User: An arginine on one of the target's helices meets two aspartates from a nanobody. The target is an antibiotic biosynthesis monooxygenase from Croceimicrobium.

Target: MITHWKGDPPTAPYYAVIFISQKSEQLDGYAEADAEMMSEAQKQEGYLGYSSSGEPKQGIFISYWKDQESIQKWRAHSGHIQAKQNGKQSWYNYYHSIIAKVERSVIHGEWLEGIQ

Starting nanobody: QVQLVETGGGLVQAGGSLRLSCAASGNTSSIDDMGWFRQAPGKQRELVAAITIGGVTNYADSVKGRFTISRDNTKGSVYLQMNSLKPEDTAVYYCAAWEFLSLGVGIFYWGRGTQVTVSS

Here is the predicted structure of the unmutated complex.
């Protein structure tokens, strides 16, 4: 489980794109596709960071974006990347994708990596 | 299920124009984004143009300024106006539609394709 901000944590309002999923048994190529998508998203203007949590087969991934225009540009850009992925339609038994506006955000403390 | 049907392909001389149309039917309420891909003989399928439900577009560098994508969200249709066609534009053109899944890889629906041939 991790939260990562590209820079300083943003001040609301901003947008969250929430992806809730349960993966199938057929995950060939998933790790490579996920890494490529993450790498490309981090380069986009208006990308703010992400949060993720879950077990290997199910979880929540949240990407954060400055505005709806940034999300729309990412959607238009990412189509060519997604189209070349093999096996992608078999990776999920369930998914739920949500675009939400963040009206208020409060952060307390620092996220500490590696705590036992 | 979503079905996509392309029309408008054909043979055209270099410098000419064609307009491709794609009609979506079935359970189209889940479609977020649409686009056109093409595949020339011996090559991999490549993106030509994409358009989001909000009207934001992306074009391959090779077609910028010559091709225009548009959509009619009411009809679930997407169009590709192809101007100043070149022999290298010769390919099978596929309509595509997909669900946006953030950084996840979405389900793609593909049309059967329509042949575009540009003679020199």
């Amino acid at each position: 489980m991790i939260t990562h901000w590209k820079g300083d944590p943003p001040t609301a309002p901003y947008y969250a794109v929430i992806f809730i999923s349960q993966k199938s048994e057929q995950l060939d190529g998933y790790a490579e596709a996920d890494a490529e998508m993450m790498s490309e998203a981090q380069k986009q203007e208006g990308y703010l960071g992400y949060s993720s949590s879950g077990e290997p087969k199910q979880g929540i991934f949240i990407s954060y974006w400055k505005d709806q225009e940034s999300i729309q540009k990412w959607r238009a850009h990412s189509g060519h990347i997604q189209a070349k992925q093999n096996g992608k339609q078999s990776w999920y038994n369930y998914y739920h994708s949500i675009i939400a506006k963040v009206e208020r955000s409060v952060i307390h403390g620092e996220w500490l990596e590696g705590i036992q | 299920q979503v079905q996509l049907v392309e029309t408008g392909g054909g043979l055209v001389q270099a410098g000419g124009s064609l307009r491709l149309s794609c009609a979506a039917s079935g359970n189209t309420s889940s479609i977020d984004d649409m686009g056109w891909f093409r595949q020339a003989p011996g090559k991999q399928r490549e993106l030509v143009a994409a358009i989001t439900i909000g009207g934001v577009t992306n074009y391959a560098d090779s077609v910028k300024g010559r091709f225009t994508i548009s959509r009619d969200n009411t009809k679930g249709s997407v169009y590709l106006q192809m101007n100043s066609l070149k022999p290298e534009d010769t390919a099978v053109y596929y309509c595509a539609a997909w669900e946006f899944l953030s950084l996840g890889v979405g389900i793609f629906y593909w049309g059967r394709g329509t042949q575009v041939t540009v003679s020199s």

How should I read the swaps?

Advisor: That arginine is R75, paired with the nanobody's D32 and D33. Numbering runs sequentially along each chain. Swaps are in the nanobody, and the residues they contact belong to the target. Every structure and outcome here is computed, not measured. Each variant is compared with the parent sequence, the best design so far.

User: What does N58→H do? In CDR2, N58 rests on A76 and hydrogen-bonds to its backbone.

Advisor: It is expected to reduce affinity. No reliable binding arrangement emerges; perhaps the ring cannot reproduce asparagine's bond.

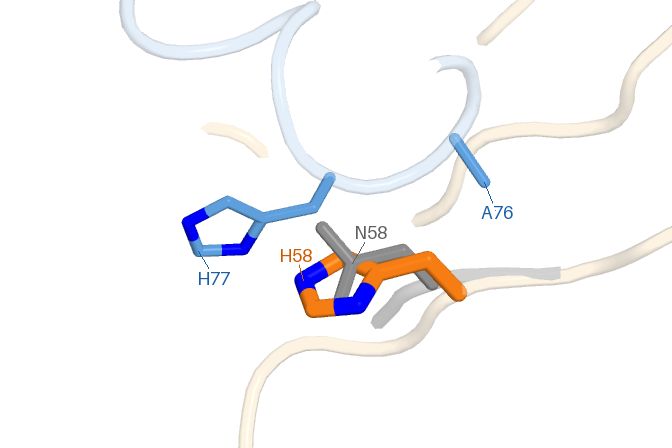
N58→H near target A76 and H77, with the old side chain gray, the new one orange and target residues blue. Only one of the repeated predictions is pictured each time, with dashes for its possible hydrogen bonds; the text counts only contacts that most of the models share.

User: And V105→F, in CDR3? The valine touches Q85, K88 and W91.

Advisor: The predicted effect is neutral, so the parent sequence stays. The ring reaches Y30, A33, D34 and M37, but the nanobody's L103 loses target W74, possibly offsetting the gain.

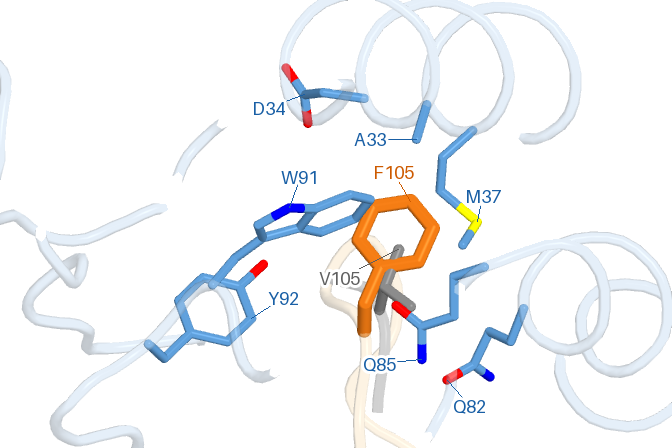
V105→F with target A33, D34, M37 and W91.

User: CDR3's S102 touches V17 and hydrogen-bonds to S63. What about S102→G?

Advisor: This is expected to enhance affinity and joins the parent sequence. Glycine gives up those contacts and bonds to W74 through its backbone, suggesting that the loop settles better with less bulk or more flexibility.

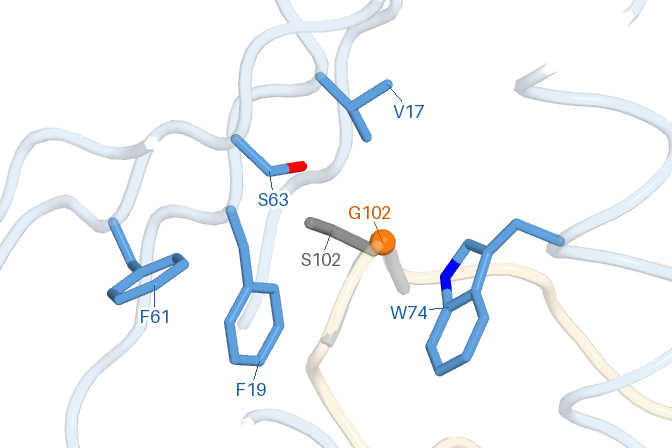
S102→G with target V17, S63 and W74.

User: How about V56→L + L103→F? CDR2's V56 touches Q72 and K73; CDR3's L103 sits against M38, A41, F61 and W74.

Advisor: The pair is predicted to be very harmful. L56 keeps only Q72, F103 trades W74 for S63, and the nanobody's N58 loses its bond. The ring may fit the pocket poorly, though either swap could be responsible.

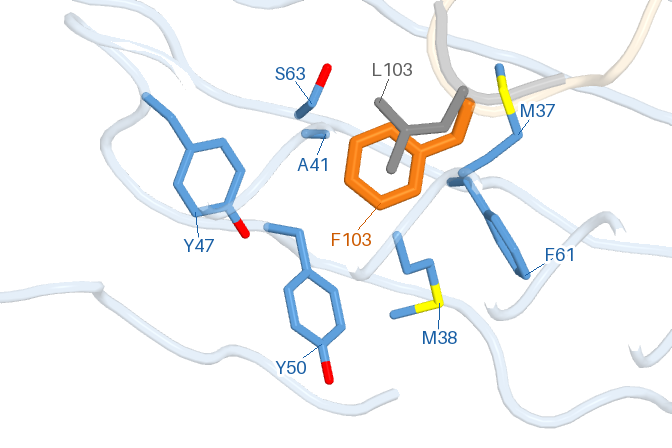
L103→F with target M38, A41, F61 and S63.

User: G102→R + I107→Y? G102 has its backbone bond to W74, and CDR3's I107 touches Q89.

Advisor: Together they are expected to hurt badly, and no dependable complex is modelled. Arginine may crowd the space around position 102, but the tyrosine's part is unknown.

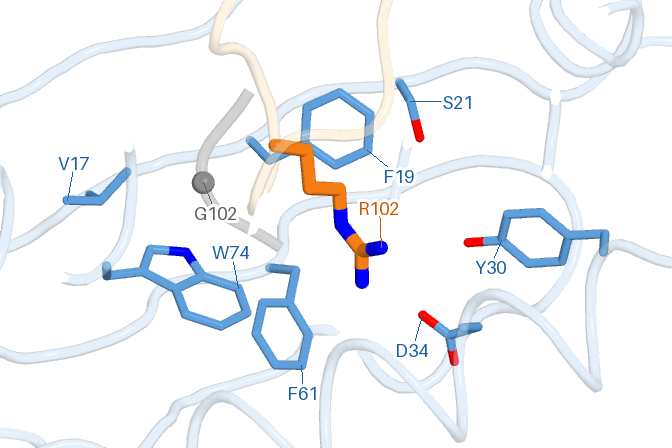
G102→R overlaid on the parent's pose, with target V17, F19 and W74.

User: Take V56→I + E99→L. V56 touches Q72 and K73, while CDR3's E99 lies against Y95 and hydrogen-bonds to it.

Advisor: The predicted effect is negative. I56 loses K73, and L99 still touches Y95 but cannot bond to it. CDR3 also gains contacts elsewhere, so the cause is unclear.

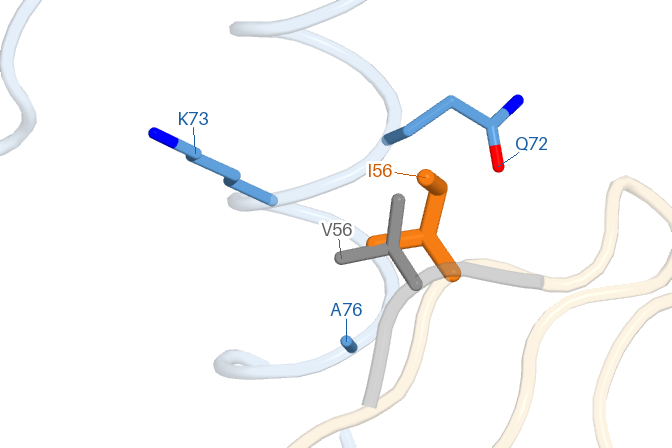
V56→I with target Q72, K73 and A76.

User: What about V105→F with G102 in place? The valine now touches Q82, Q85 and W91, with a backbone bond to Y92.

Advisor: Here it is expected to help, and it is kept. Phenylalanine retains those contacts and adds Y30, A33, D34 and M37, while the nanobody's L103 keeps W74 and gains M37. G102 seems to let the loop accommodate the ring, so a swap's value can depend on its neighbors.

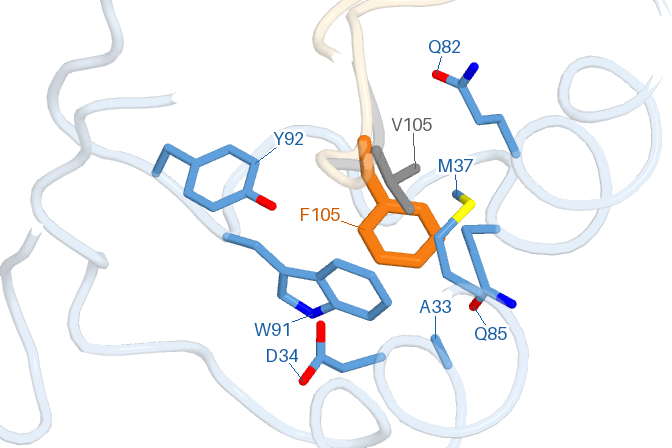
V105→F with target M37, Q82, W91 and Y92.

User: D33→W + T52→Q? CDR1's D33 forms a salt bridge with R75. CDR2's T52 bonds to Q72 and touches R75 and A76.

Advisor: This variant is expected to reduce affinity sharply, and its placement is uncertain. Removing a charge partner while adding bulk at both positions probably disrupts the fit against this helix.

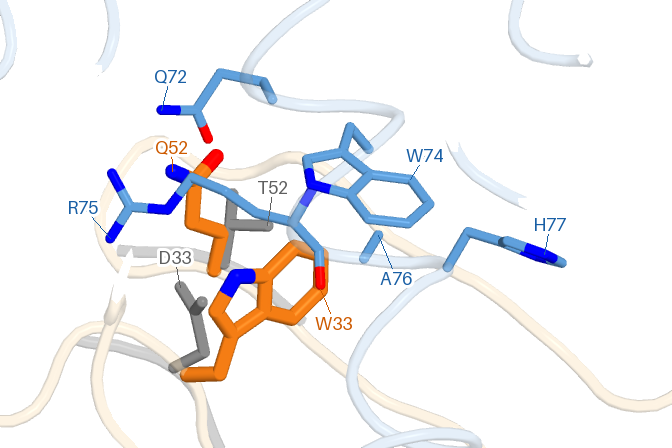
D33→W + T52→Q overlaid on the parent's pose, with target Q72, R75 and A76.

User: Consider L101→G + G104→R in CDR3. L101 rests on F19 and Y95; G104 only grazes F19, M37, Q82 and Y92.

Advisor: The pair is predicted to be helpful and carries forward. R104 lies against F19 and F61, hydrogen-bonds to Y30 and forms a salt bridge with D34, while G101 makes little contact. Arginine's long stem and charged tip seem suited to this aromatic and acidic patch. Glycine may make room, so the credit cannot be divided.

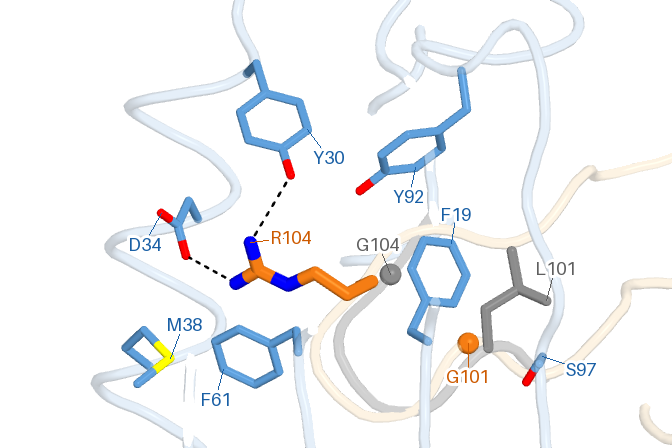
L101→G + G104→R with target F19, Y30, D34 and F61.

User: And G102→W + R104→L, replacing the glycine bonded to W74 and the arginine paired with D34?

Advisor: The predicted effect is strongly negative, with no trustworthy pose. Leucine cannot make the salt bridge, and tryptophan is plausibly too large for its spot.

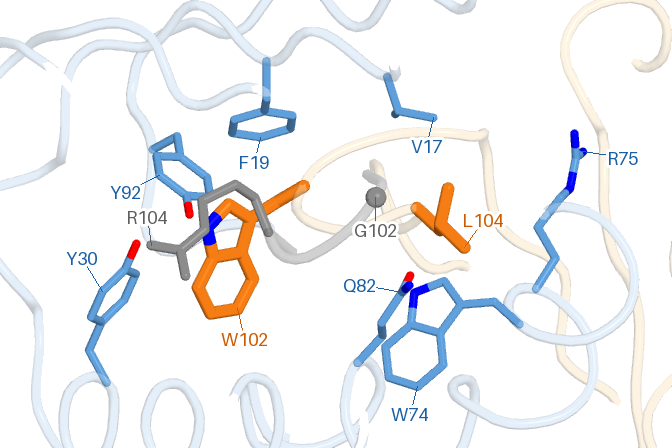
G102→W + R104→L overlaid on the parent's pose, with target F19, Y30 and W74.

User: L103→E? The leucine is now surrounded by M37, M38, A41, Y47, F61, S63 and W74.

Advisor: It is expected to hurt greatly. Glutamate hydrogen-bonds to S63 and W74, but the nanobody shifts and its framework F37 loses target H80 and A83. Those bonds probably cannot repay burying a charge in a largely hydrophobic pocket.

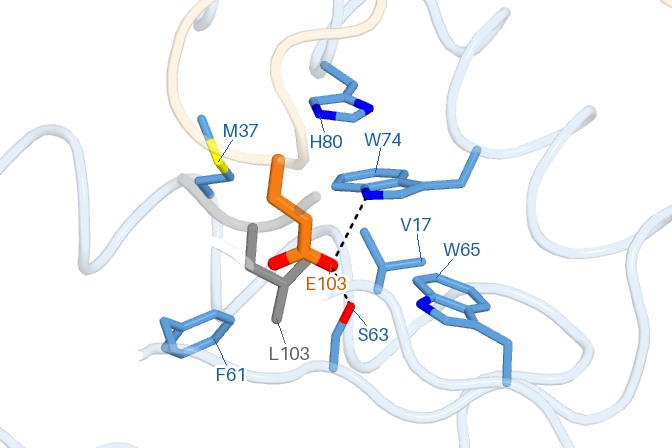
L103→E with target F61, S63, W74 and H80.

User: What of G102→N + F105→T? G102 bonds to W74, and F105 spans Y30, A33, D34, M37, Q82, W91 and Y92.

Advisor: The combination is predicted to be highly harmful. N102 adds bonds to V17 and S63, and T105 bonds to Q85, but the ring's broad contact is mostly gone. The nanobody's F100 also loses I71 and W74. Lost packing likely outweighs the new bonds.

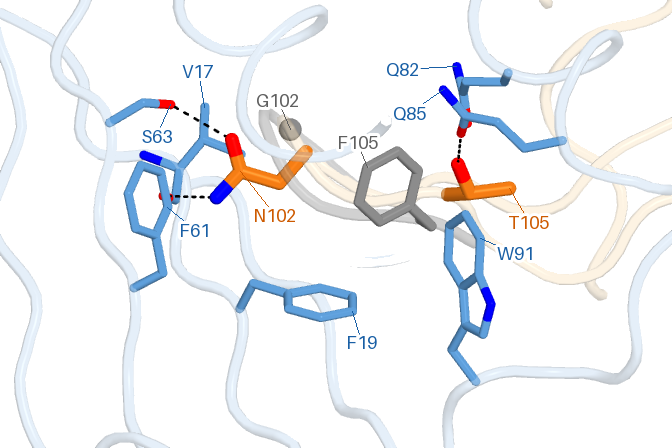
G102→N + F105→T with target V17, S63, Q85 and W91.

User: N58→T? The asparagine touches A76 and H77 and bonds to the A76 backbone.

Advisor: That is expected to reduce affinity substantially. Threonine still touches A76 but makes no bond, presumably because it is too short.

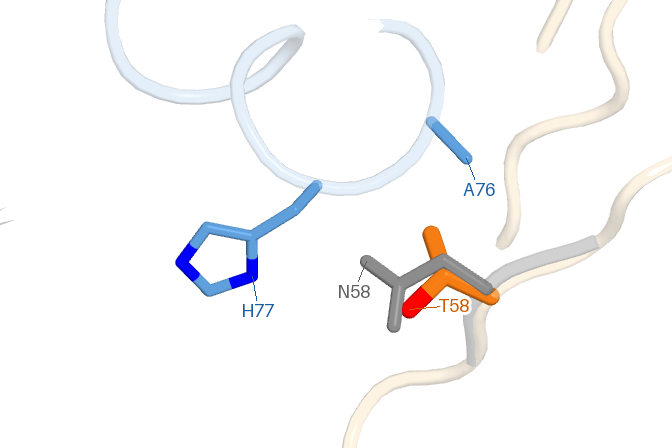
N58→T with target A76 and H77.

User: T52→I? The threonine bonds to Q72 and lies against Q72, R75 and A76.

Advisor: It is predicted to be harmful. Isoleucine touches the same residues without the bond, which suggests that the hydroxyl matters.

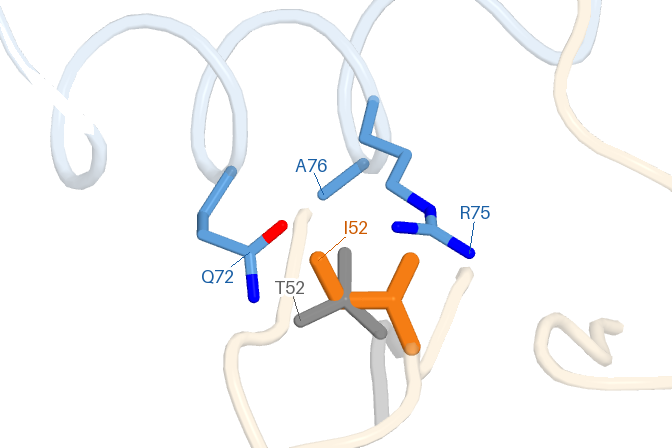
T52→I with target Q72, R75 and A76.

User: How does A50→V + E99→G fare? CDR2's A50 touches A76, and E99 bonds to Y95.

Advisor: This variant is expected to enhance affinity and becomes the parent sequence. V50 stays on A76, G99 only brushes Q82 and Y95, and the nanobody's L103 gains W65. Valine may fit more snugly, or glycine may relax the loop; either way, the Y95 bond looks dispensable.

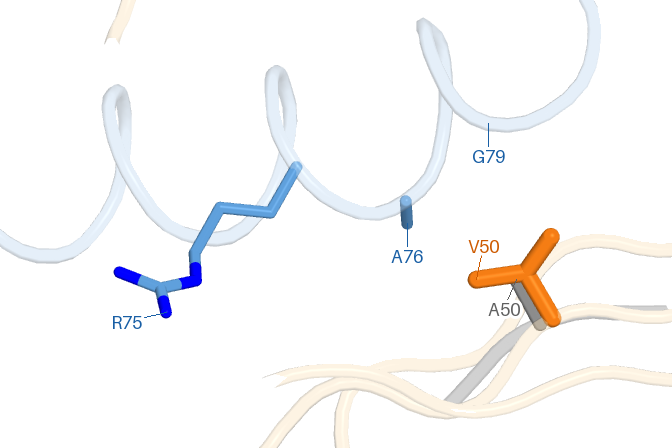
A50→V with target R75, A76 and G79.

User: G54→T + G102→T? These glycines make backbone bonds, from CDR2 to Q72 and from CDR3 to W74.

Advisor: They are predicted to be harmless but bring no gain, so the glycines stay. T54 bonds to Q72, and T102 keeps the W74 bond while touching V17 and W65. The nanobody's F100 trades I71 and W74 for S97 and I98, so gains and losses may cancel.

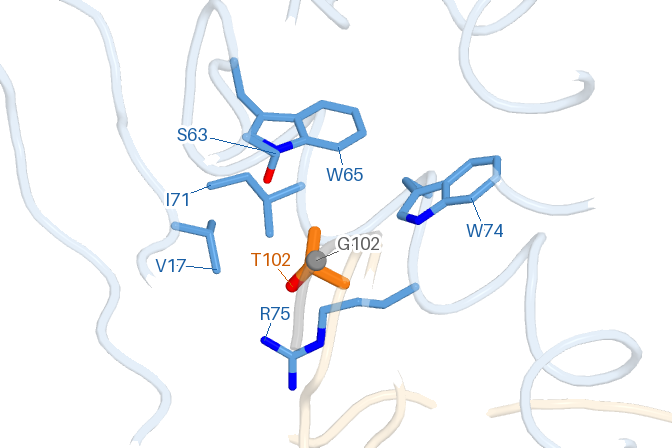
G102→T with target V17, W65 and W74.

User: L103→P + F105→I? L103 fills the pocket around M38 and W74, and F105 reaches from Y30 to W91.

Advisor: The predicted effect is negative and large. P103 loses M37, Y47, W65 and W74, while I105 loses A33 and D34. Both probably underfill their sites, and proline may distort the loop.

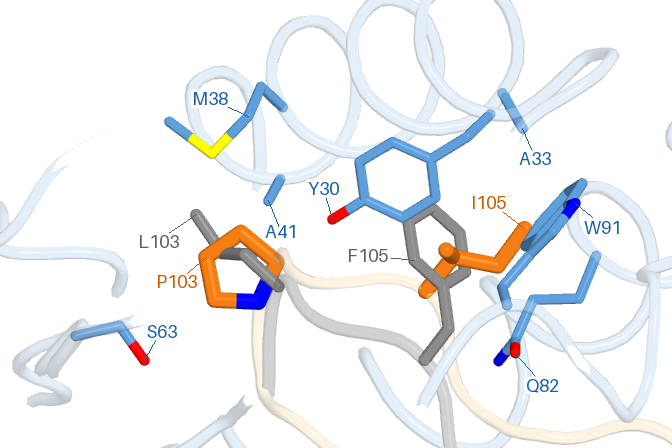
L103→P + F105→I with target Y30, A33, M38 and W91.

User: N58→D + G101→N? N58 bonds to the A76 backbone; G101 lightly touches V17, F19 and S97.

Advisor: These are expected to hurt. N101 gains a bond to S97, but D58 hardly reaches A76, and the nanobody's R104 and G106 each lose a backbone bond. Aspartate cannot donate a hydrogen bond as asparagine does, which may explain part of it.

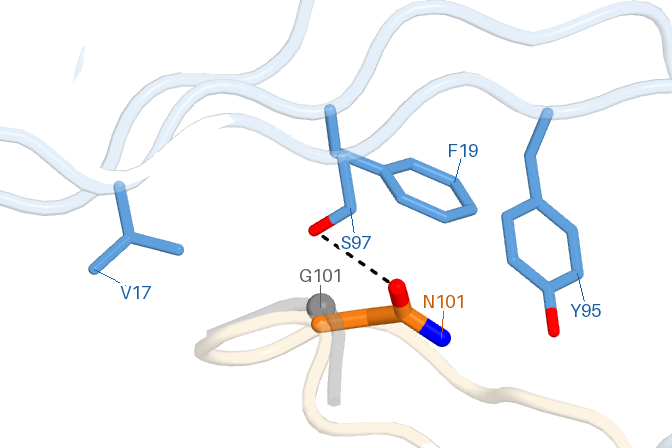
G101→N with target F19, Y95 and S97.

User: F100→M + G101→D? CDR3's F100 sits among V17, I71, W74, R75 and I99, and G101 makes only light contact.

Advisor: The pair is expected to reduce affinity markedly. M100 loses V17 and W74, and D101 lies against F19. Losing the ring and placing a charge by a hydrophobic residue could both contribute.

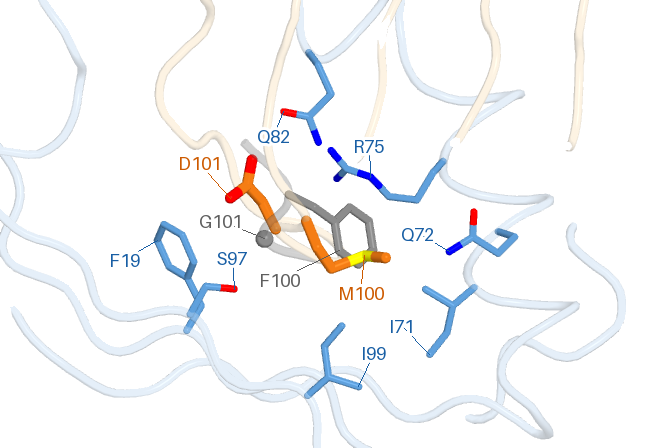
F100→M + G101→D with target F19, I71, R75 and I99.

User: Which design comes out best?

Advisor: The one carrying A50→V + E99→G + L101→G + S102→G + G104→R + V105→F. It has a confidently modelled interface and is predicted to bind far better than the start.

Final nanobody: QVQLVETGGGLVQAGGSLRLSCAASGNTSSIDDMGWFRQAPGKQRELVAVITIGGVTNYADSVKGRFTISRDNTKGSVYLQMNSLKPEDTAVYYCAAWGFGGLRFGIFYWGRGTQVTVSS

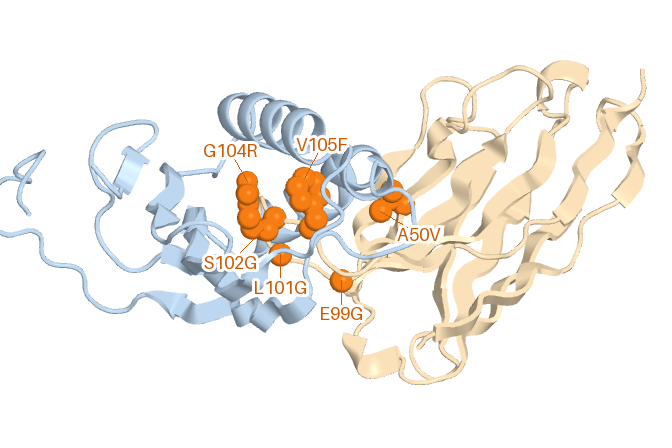
The final complex, with the target pale blue, the nanobody pale orange and changed side chains as orange spheres.

User: What does this target want from a binder?

Advisor: The predictions favor a CDR3 that fills hydrophobic sites: F100 against target V17 and W74, L103 in the pocket by M38 and F61, and F105 between M37 and W91. R104 adds a charge opposite target D34. Glycines at nanobody positions 99, 101 and 102 may help these side chains settle, though threonine at 102 is tolerated alongside G54→T.

Along the target's helix, they favor nanobody aspartates at 32 and 33 facing R75, a hydroxyl at 52 for Q72, and asparagine at 58 for the A76 backbone. They argue against a buried charge at 103, replacing N58, and trading broad packing for extra hydrogen bonds. Bulk at 102 and smaller side chains at 100 or 105 also look risky, though that evidence comes mostly from paired swaps.